# Mutations in a minibinder designed against endoribonuclease HigB

The starting design is a helical minibinder of 87 residues that cannot be reliably placed on its target, the bacterial endoribonuclease HigB. All structures and changes in binding described here come from computation, not experiment.

Target sequence: MIKNFRHKGIERFFKTGVTSGIQAKHAVKLRVQLTALNVAKKPSDMSAPSWKLHPLKGESLKGHWAISVNGNWRLTFKFEGEDVILVDYQDYH

Starting binder sequence: MKYKYLTKEELKKILKEKQEKIKERIKKEENIKDPEELKKKVKEHIEFVKKLINRLLKVLEEFKKKDSNKALLFYRFFMELFHSLIQ

The predicted pose of the binder on its target:
Amino acid sequence: MIKNFRHKGIERFFKTGVTSGIQAKHAVKLRVQLTALNVAKKPSDMSAPSWKLHPLKGESLKGHWAISVNGNWRLTFKFEGEDVILVDYQDYH
Amino acid sequence: MKYKYLTKEELKKILKEKQEKIKERIKKEENIKDPEELKKKVKEHIEFVKKLINRLLKVLEEFKKKDSNKALLFYRFFMELFHSLIQ
Repeated sequence: MIKNFRHKGIERFFKTGVTSGIQAKHAVKLRVQLTALNVAKKPSDMSAPSWKLHPLKGESLKGHWAISVNGNWRLTFKFEGEDVILVDYQDYH
Repeated sequence: MKYKYLTKEELKKILKEKQEKIKERIKKEENIKDPEELKKKVKEHIEFVKKLINRLLKVLEEFKKKDSNKALLFYRFFMELFHSLIQ
């Protein structure tokens, strides 16, 4: 279950459906991916082929994972047991 | 009504009908050349989707008991997720 977010816009979208803090054209895919993330218990539960699940590199990012939303946009997260924390939404690369 | 809730069996039937499309996607995305490795990966993906269907249906049933509007909204998101995994 998702316990917290790093990105206020994606948090608002997840909790309320309001799109003002995200790219509105991503809303459908973000809803899909966040729904899966909220019922996920381990990183492999996010391993849909088109999502390109991968671990993030760097000591400070150990245990963090990313999936592709669209283009360079990523949804990133960390598992704390079976819960998901630090959900972030960012234009990467 | 415009929406009918698909049953577990109807969702599994759709999943079965999409197996060739799933196979093509996995082969392309993972660059798999060995037919036996591809067969194994496809089977793993199918089981992933079946487990996900079970988790989503349990959540849907909880919403149906409490709030029919939330159940419909959740079901819309559920079907979008399901379709994204079978294409």

Each trial mutates the baseline, meaning the best design so far, and is compared with it.

## Trial 1: L52F

Introducing L52F gives a predicted decline in binding. The mutation puts a larger, aromatic side chain on binder helix 2. Neither version docks convincingly, so contacts cannot explain the result, and leucine stays.

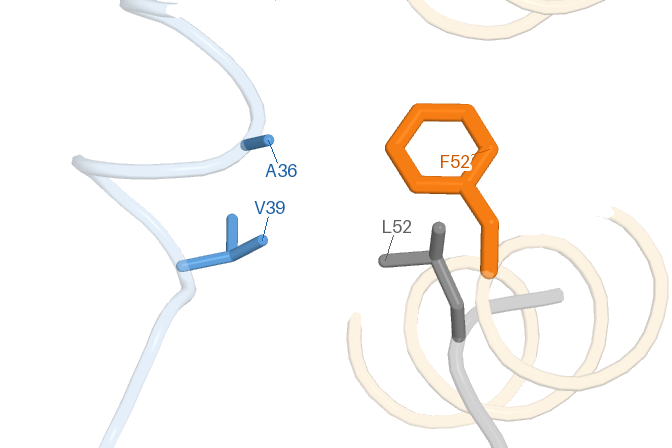
Binder mutation L52F is shown with target A36 and V39, with the old side chain gray, the new one orange and target residues blue. Dashes in these pictures mark polar contacts in a single prediction; a bond that most other predictions lack is treated as absent in the text.

## Trial 2: L56M/L81A

Relative to the baseline, L56M/L81A is predicted to make a far better binder. A defined pose appears, with M56 on binder helix 2 lying against target T35 and V39, and A81 on binder helix 3 against target V32. Both present nonpolar groups to a largely nonpolar helical face, although this trial cannot separate their contributions. The double mutant becomes the baseline.

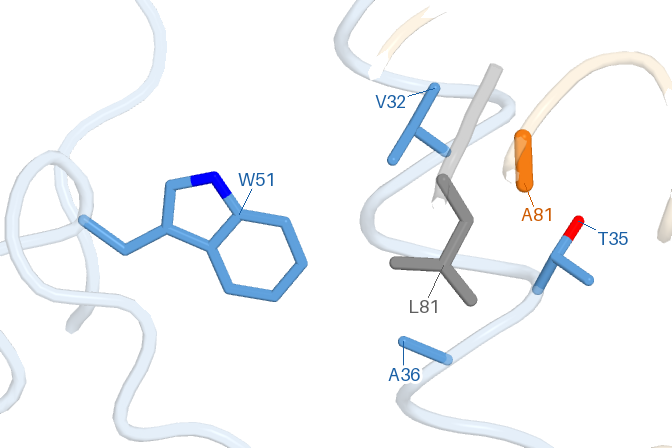
Binder mutation L81A is shown with target V32, T35, A36 and W51.

## Trial 3: A81M

Judged against the baseline, the A81M variant's modelled hold on the target is far looser. Alanine contacts only target V32, whereas methionine also reaches T35 and A36. More contact is therefore not necessarily better, and the long side chain may keep the helices from sitting close together. Alanine is retained.

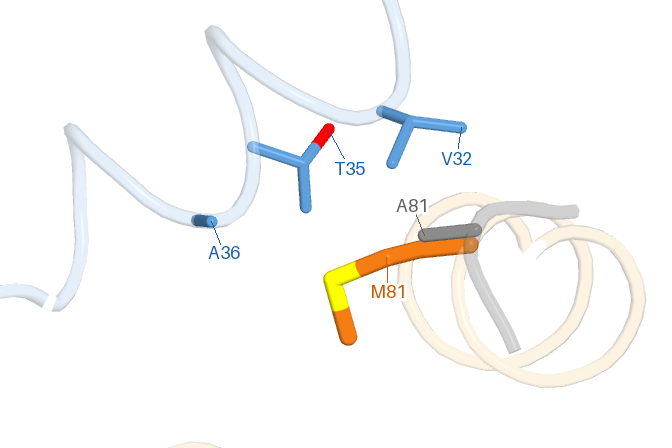
Binder mutation A81M is shown with target V32, T35 and A36.

## Trial 4: L85F

Introducing L85F lowers predicted binding. On binder helix 3, leucine rests against target V32, and phenylalanine keeps that contact while adding target W51. The rigid ring probably fits this surface less well than a branched aliphatic chain, and it is not adopted.

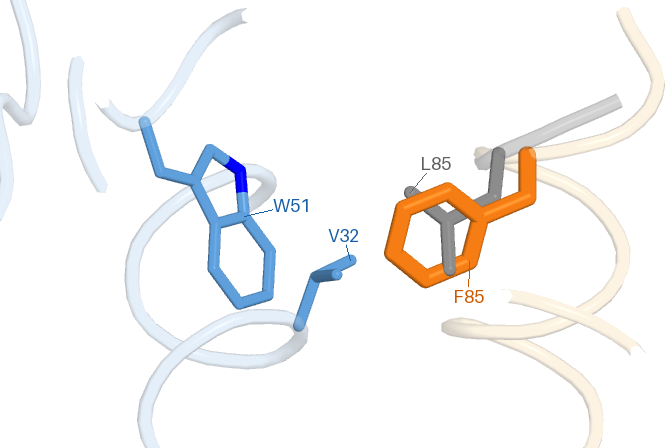
Binder mutation L85F is shown with target V32 and W51.

## Trial 5: S84G

Compared with the baseline, S84G yields a better predicted binder and is carried forward. Serine and glycine at this helix 3 position both only graze target V28 and V32. Elsewhere, binder F77 gains contact with target K15, and binder A81 with target R31. Removing the side chain may let the helix settle closer to HigB.

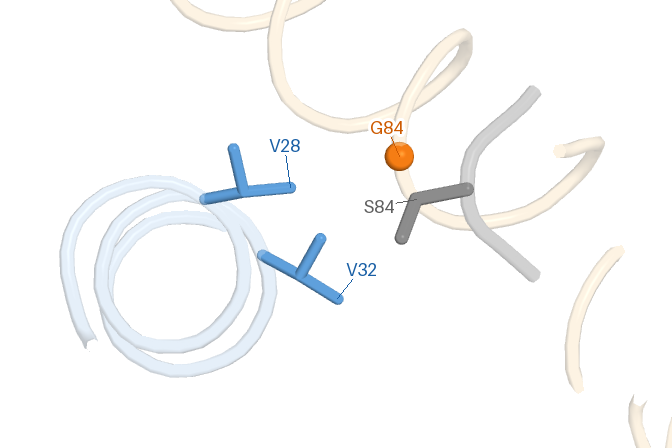
Binder mutation S84G is shown with target V28 and V32.

## Trial 6: E80Q/A81L

The E80Q/A81L variant's computed hold is far looser than the baseline's, and its placement becomes uncertain. Beforehand, E80 on binder helix 3 forms a salt bridge with target R31, while binder A81 sits against target R31, V32 and T35. The pair removes a charge and adds bulk, either of which could be responsible. Neither mutation is kept.

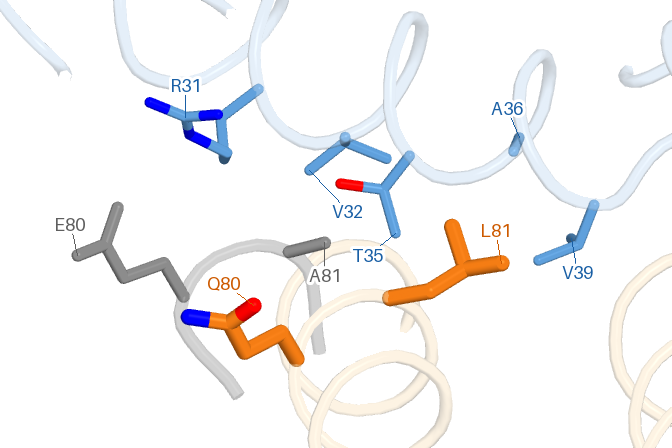
Binder mutations E80Q/A81L are shown with target R31, V32, T35, A36 and V39.

## Trial 7: A81L

Introducing A81L alone brings a large decline in predicted binding. Leucine keeps alanine's contacts with target V32 and T35 but exchanges R31 for A36, and the binder moves. Binder E30, H45 and F48 gain contacts with target S50, P49 and D45, respectively, while binder L52, R55 and M56 lose theirs with target A36, V39 and T35. Extra bulk here appears sufficient to displace the neighbouring helix, and the baseline stands.

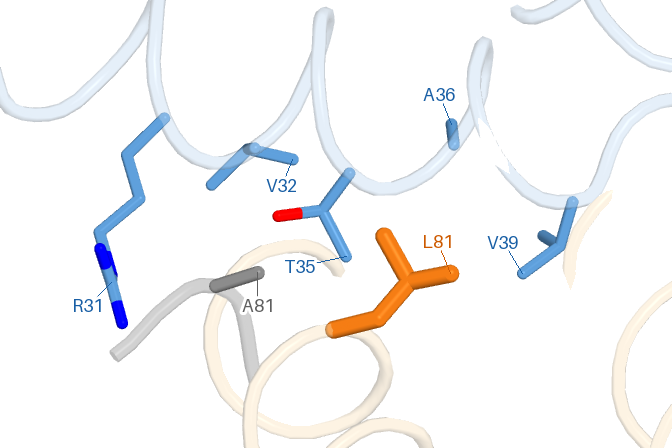
Binder mutation A81L is shown with target R31, V32, T35, A36 and V39.

## Trial 8: A81I

Relative to the baseline, A81I is expected to make a far poorer binder and is discarded. Isoleucine meets target T35 and A36, giving up R31 and V32. The pose again changes, and despite some new contacts, binder F48, L52 and R55 part from target W51, A36 and V39, respectively. Together with methionine and leucine, this suggests that the position has room only for a small side chain.

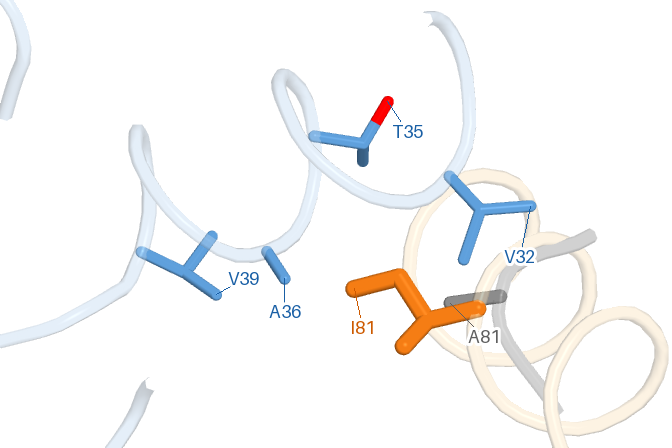
Binder mutation A81I is shown with target V32, T35, A36 and V39, with the old binder overlaid on the new pose.

## Trial 9: F48M

Judged against the baseline, the F48M variant has a far weaker predicted grip. Phenylalanine on binder helix 2 spans target M46, S47, A48 and W51, of which methionine retains only A48. Binder E30 gains contacts with target P49 and the S50 backbone, but binder R55 loses its packing against target D45, and binder V59 and F74 leave target V39. The broad ring seems to anchor the wider interface, and it stays.

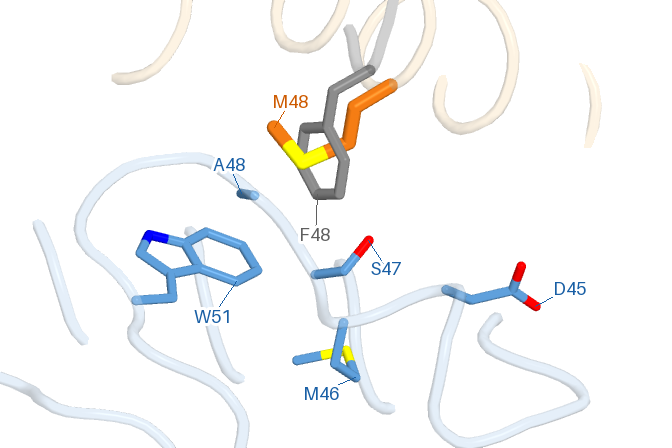
Binder mutation F48M is shown with target D45, M46, S47, A48 and W51.

## Trial 10: E44I

Introducing E44I produces essentially no shift in predicted binding. Glutamate on binder helix 2 only brushes target P49, while isoleucine packs against it. This added nonpolar contact may be too peripheral to matter, and the baseline is unchanged.

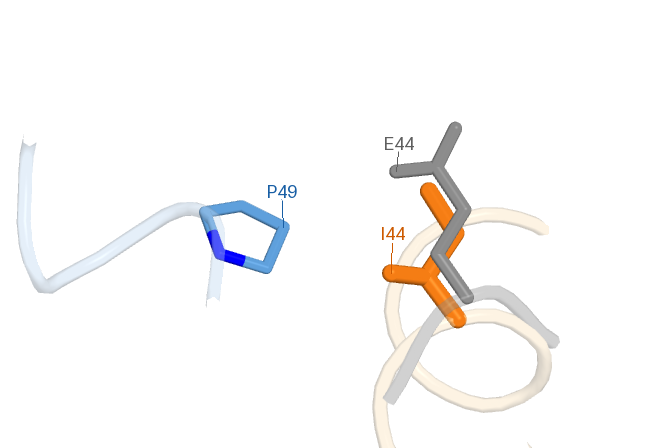
Binder mutation E44I is shown with target P49.

## Trial 11: R55N/F77V

Relative to the baseline, R55N/F77V gives a roughly equivalent predicted binder. On binder helix 2, asparagine keeps arginine's contact with target V39 and replaces its salt bridge to target D45 with a hydrogen bond. On helix 3, valine gives up phenylalanine's contacts with target K15, T16 and R31 and merely skims T35.

Binder E44 and H45 gain packing against target P49, while binder M56 loses target T35 and V39, and binder A81 loses target R31. Gains and losses may offset one another. The pair is not carried forward.

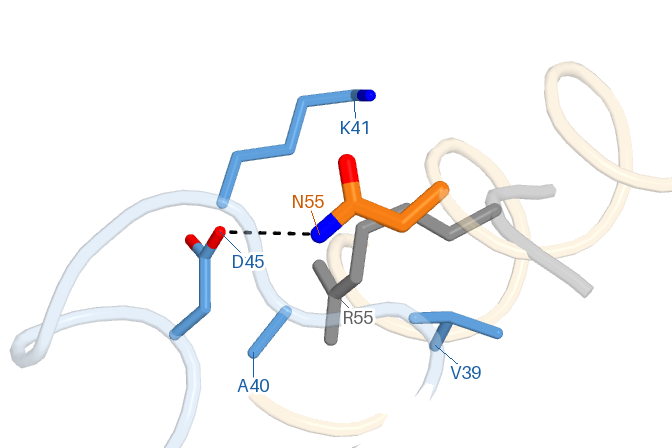
Binder mutation R55N is shown with target V39, A40, K41 and D45.

## Trial 12: F63I

The F63I variant's modelled hold is about as firm as the baseline's. Phenylalanine on binder helix 2 touches target M1, whereas isoleucine makes no lasting contact with HigB. The interaction with the target's N terminus thus appears dispensable, though the baseline keeps phenylalanine.

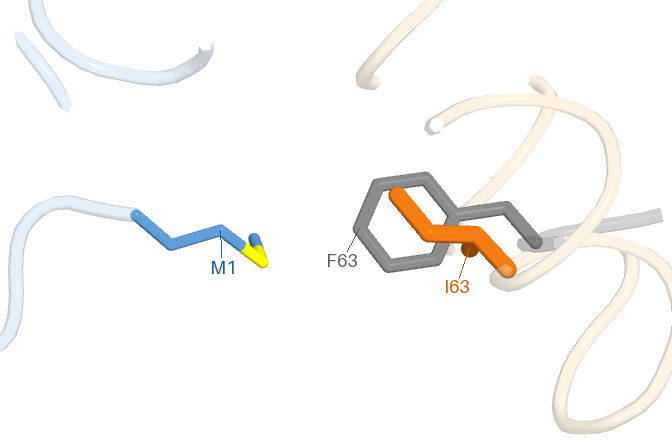
Binder mutation F63I is shown with target M1.

## Trial 13: L85F

Introducing L85F, this time with S84G present, causes a large drop in predicted binding. Both side chains contact only target V32, so the contacts do not explain the size of the loss. As in trial 4, a poorly fitting ring is plausible, and leucine remains.

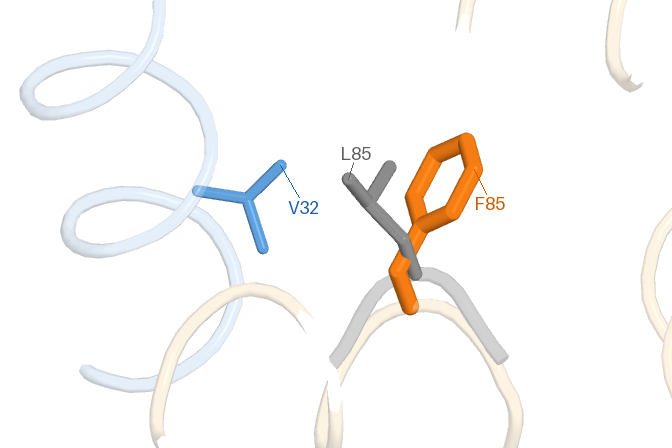
Binder mutation L85F is shown with target V32.

## Trial 14: F48K

Compared with the baseline, F48K is predicted to make a far poorer binder. Lysine forms a salt bridge with target D45 but abandons the ring's contacts with target M46, S47, A48 and W51. The binder shifts, its M56 and F74 losing target V39 and its F77 losing target K15. A charge pair apparently cannot replace the aromatic packing, and the mutation is dropped.

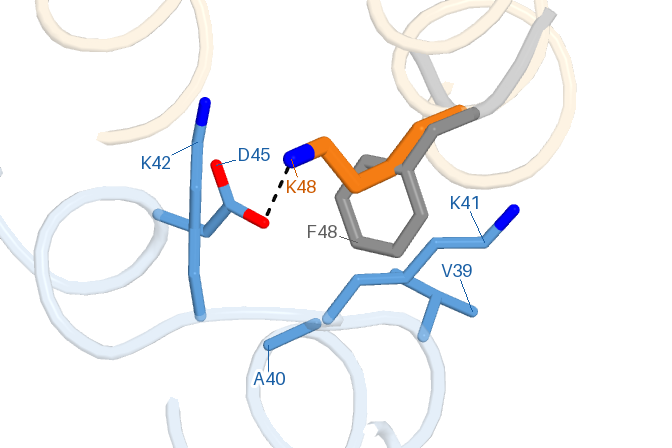
Binder mutation F48K is shown with target V39, A40, K41, K42 and D45, with the old binder overlaid on the new pose.

## Trial 15: E30L

Judged against the baseline, the E30L variant's predicted hold is far firmer. Glutamate on binder helix 1 scarcely reaches target S50, whereas leucine lies against both P49 and S50. Binder E29 now packs against and hydrogen bonds to target S50, and binder H45 meets target P49.

A nonpolar side chain probably suits the proline ring better than a carboxylate does. The gain comes even though target R31 loses its salbridge-forming interaction with binder E80 and its contact with binder A81, and binder F77 leaves target K15. E30L joins the baseline.

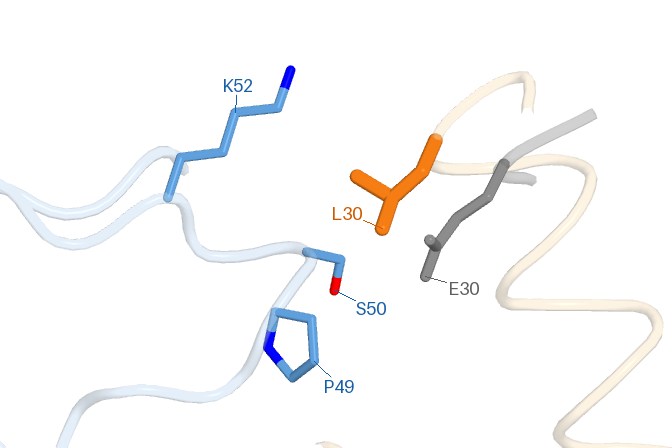
Binder mutation E30L is shown with target P49, S50 and K52.

## Trial 16: F78N

Introducing F78N reduces predicted binding. Asparagine on binder helix 3 contacts target T35, which phenylalanine hardly touches, but binder M56 and V59 lose target V39, and binder F77 loses target R31. The ring may support the binder's own helical packing and so position these residues. Phenylalanine is retained.

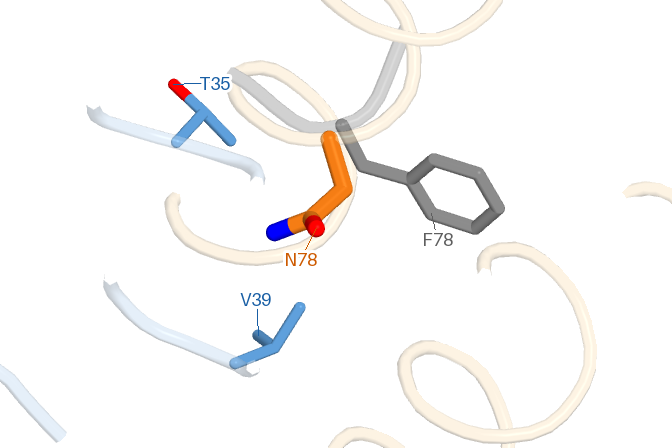
Binder mutation F78N is shown with target T35 and V39.

## The final design and what the target favors

The best design is E30L/L56M/L81A/S84G, which has a confidently modelled interface and is predicted to bind far better than the starting design.

Final binder sequence: MKYKYLTKEELKKILKEKQEKIKERIKKELNIKDPEELKKKVKEHIEFVKKLINRMLKVLEEFKKKDSNKALLFYRFFMEAFHGLIQ

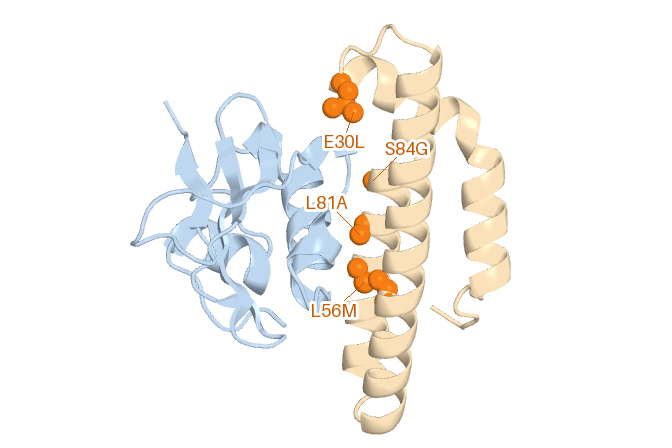
The final complex is shown with the target pale blue, the binder pale orange and the side chains that differ from the start as orange spheres.

The predictions favor a binder that covers two adjoining, mostly nonpolar patches. On the target helix running through R31 to V39, binder A81 contacts V32 and T35, while binder L85 bridges target V32 and W51. Binder L52, M56, V59 and F74 together cover target T35, A36 and V39, although the benefit of M56 is never isolated. A close approach seems important, with alanine favored at binder position 81, glycine over serine at 84, and leucine over phenylalanine at 85.

At the second patch, target D45 to W51, the predictions favor an aromatic ring at binder position 48 and nonpolar leucine at 30, accompanied by a hydrogen bond from binder E29 to target S50. Binder R55 forms a salt bridge with target D45, but its replacement together with binder F77 is tolerated, as are the mutations tried at binder positions 44 and 63.

The predictions argue against enlarging binder A81, placing phenylalanine at 85, exchanging F48 for a flexible or charged side chain, and replacing F78 with asparagine. A new local contact offers little when it comes at the expense of packing across these two patches.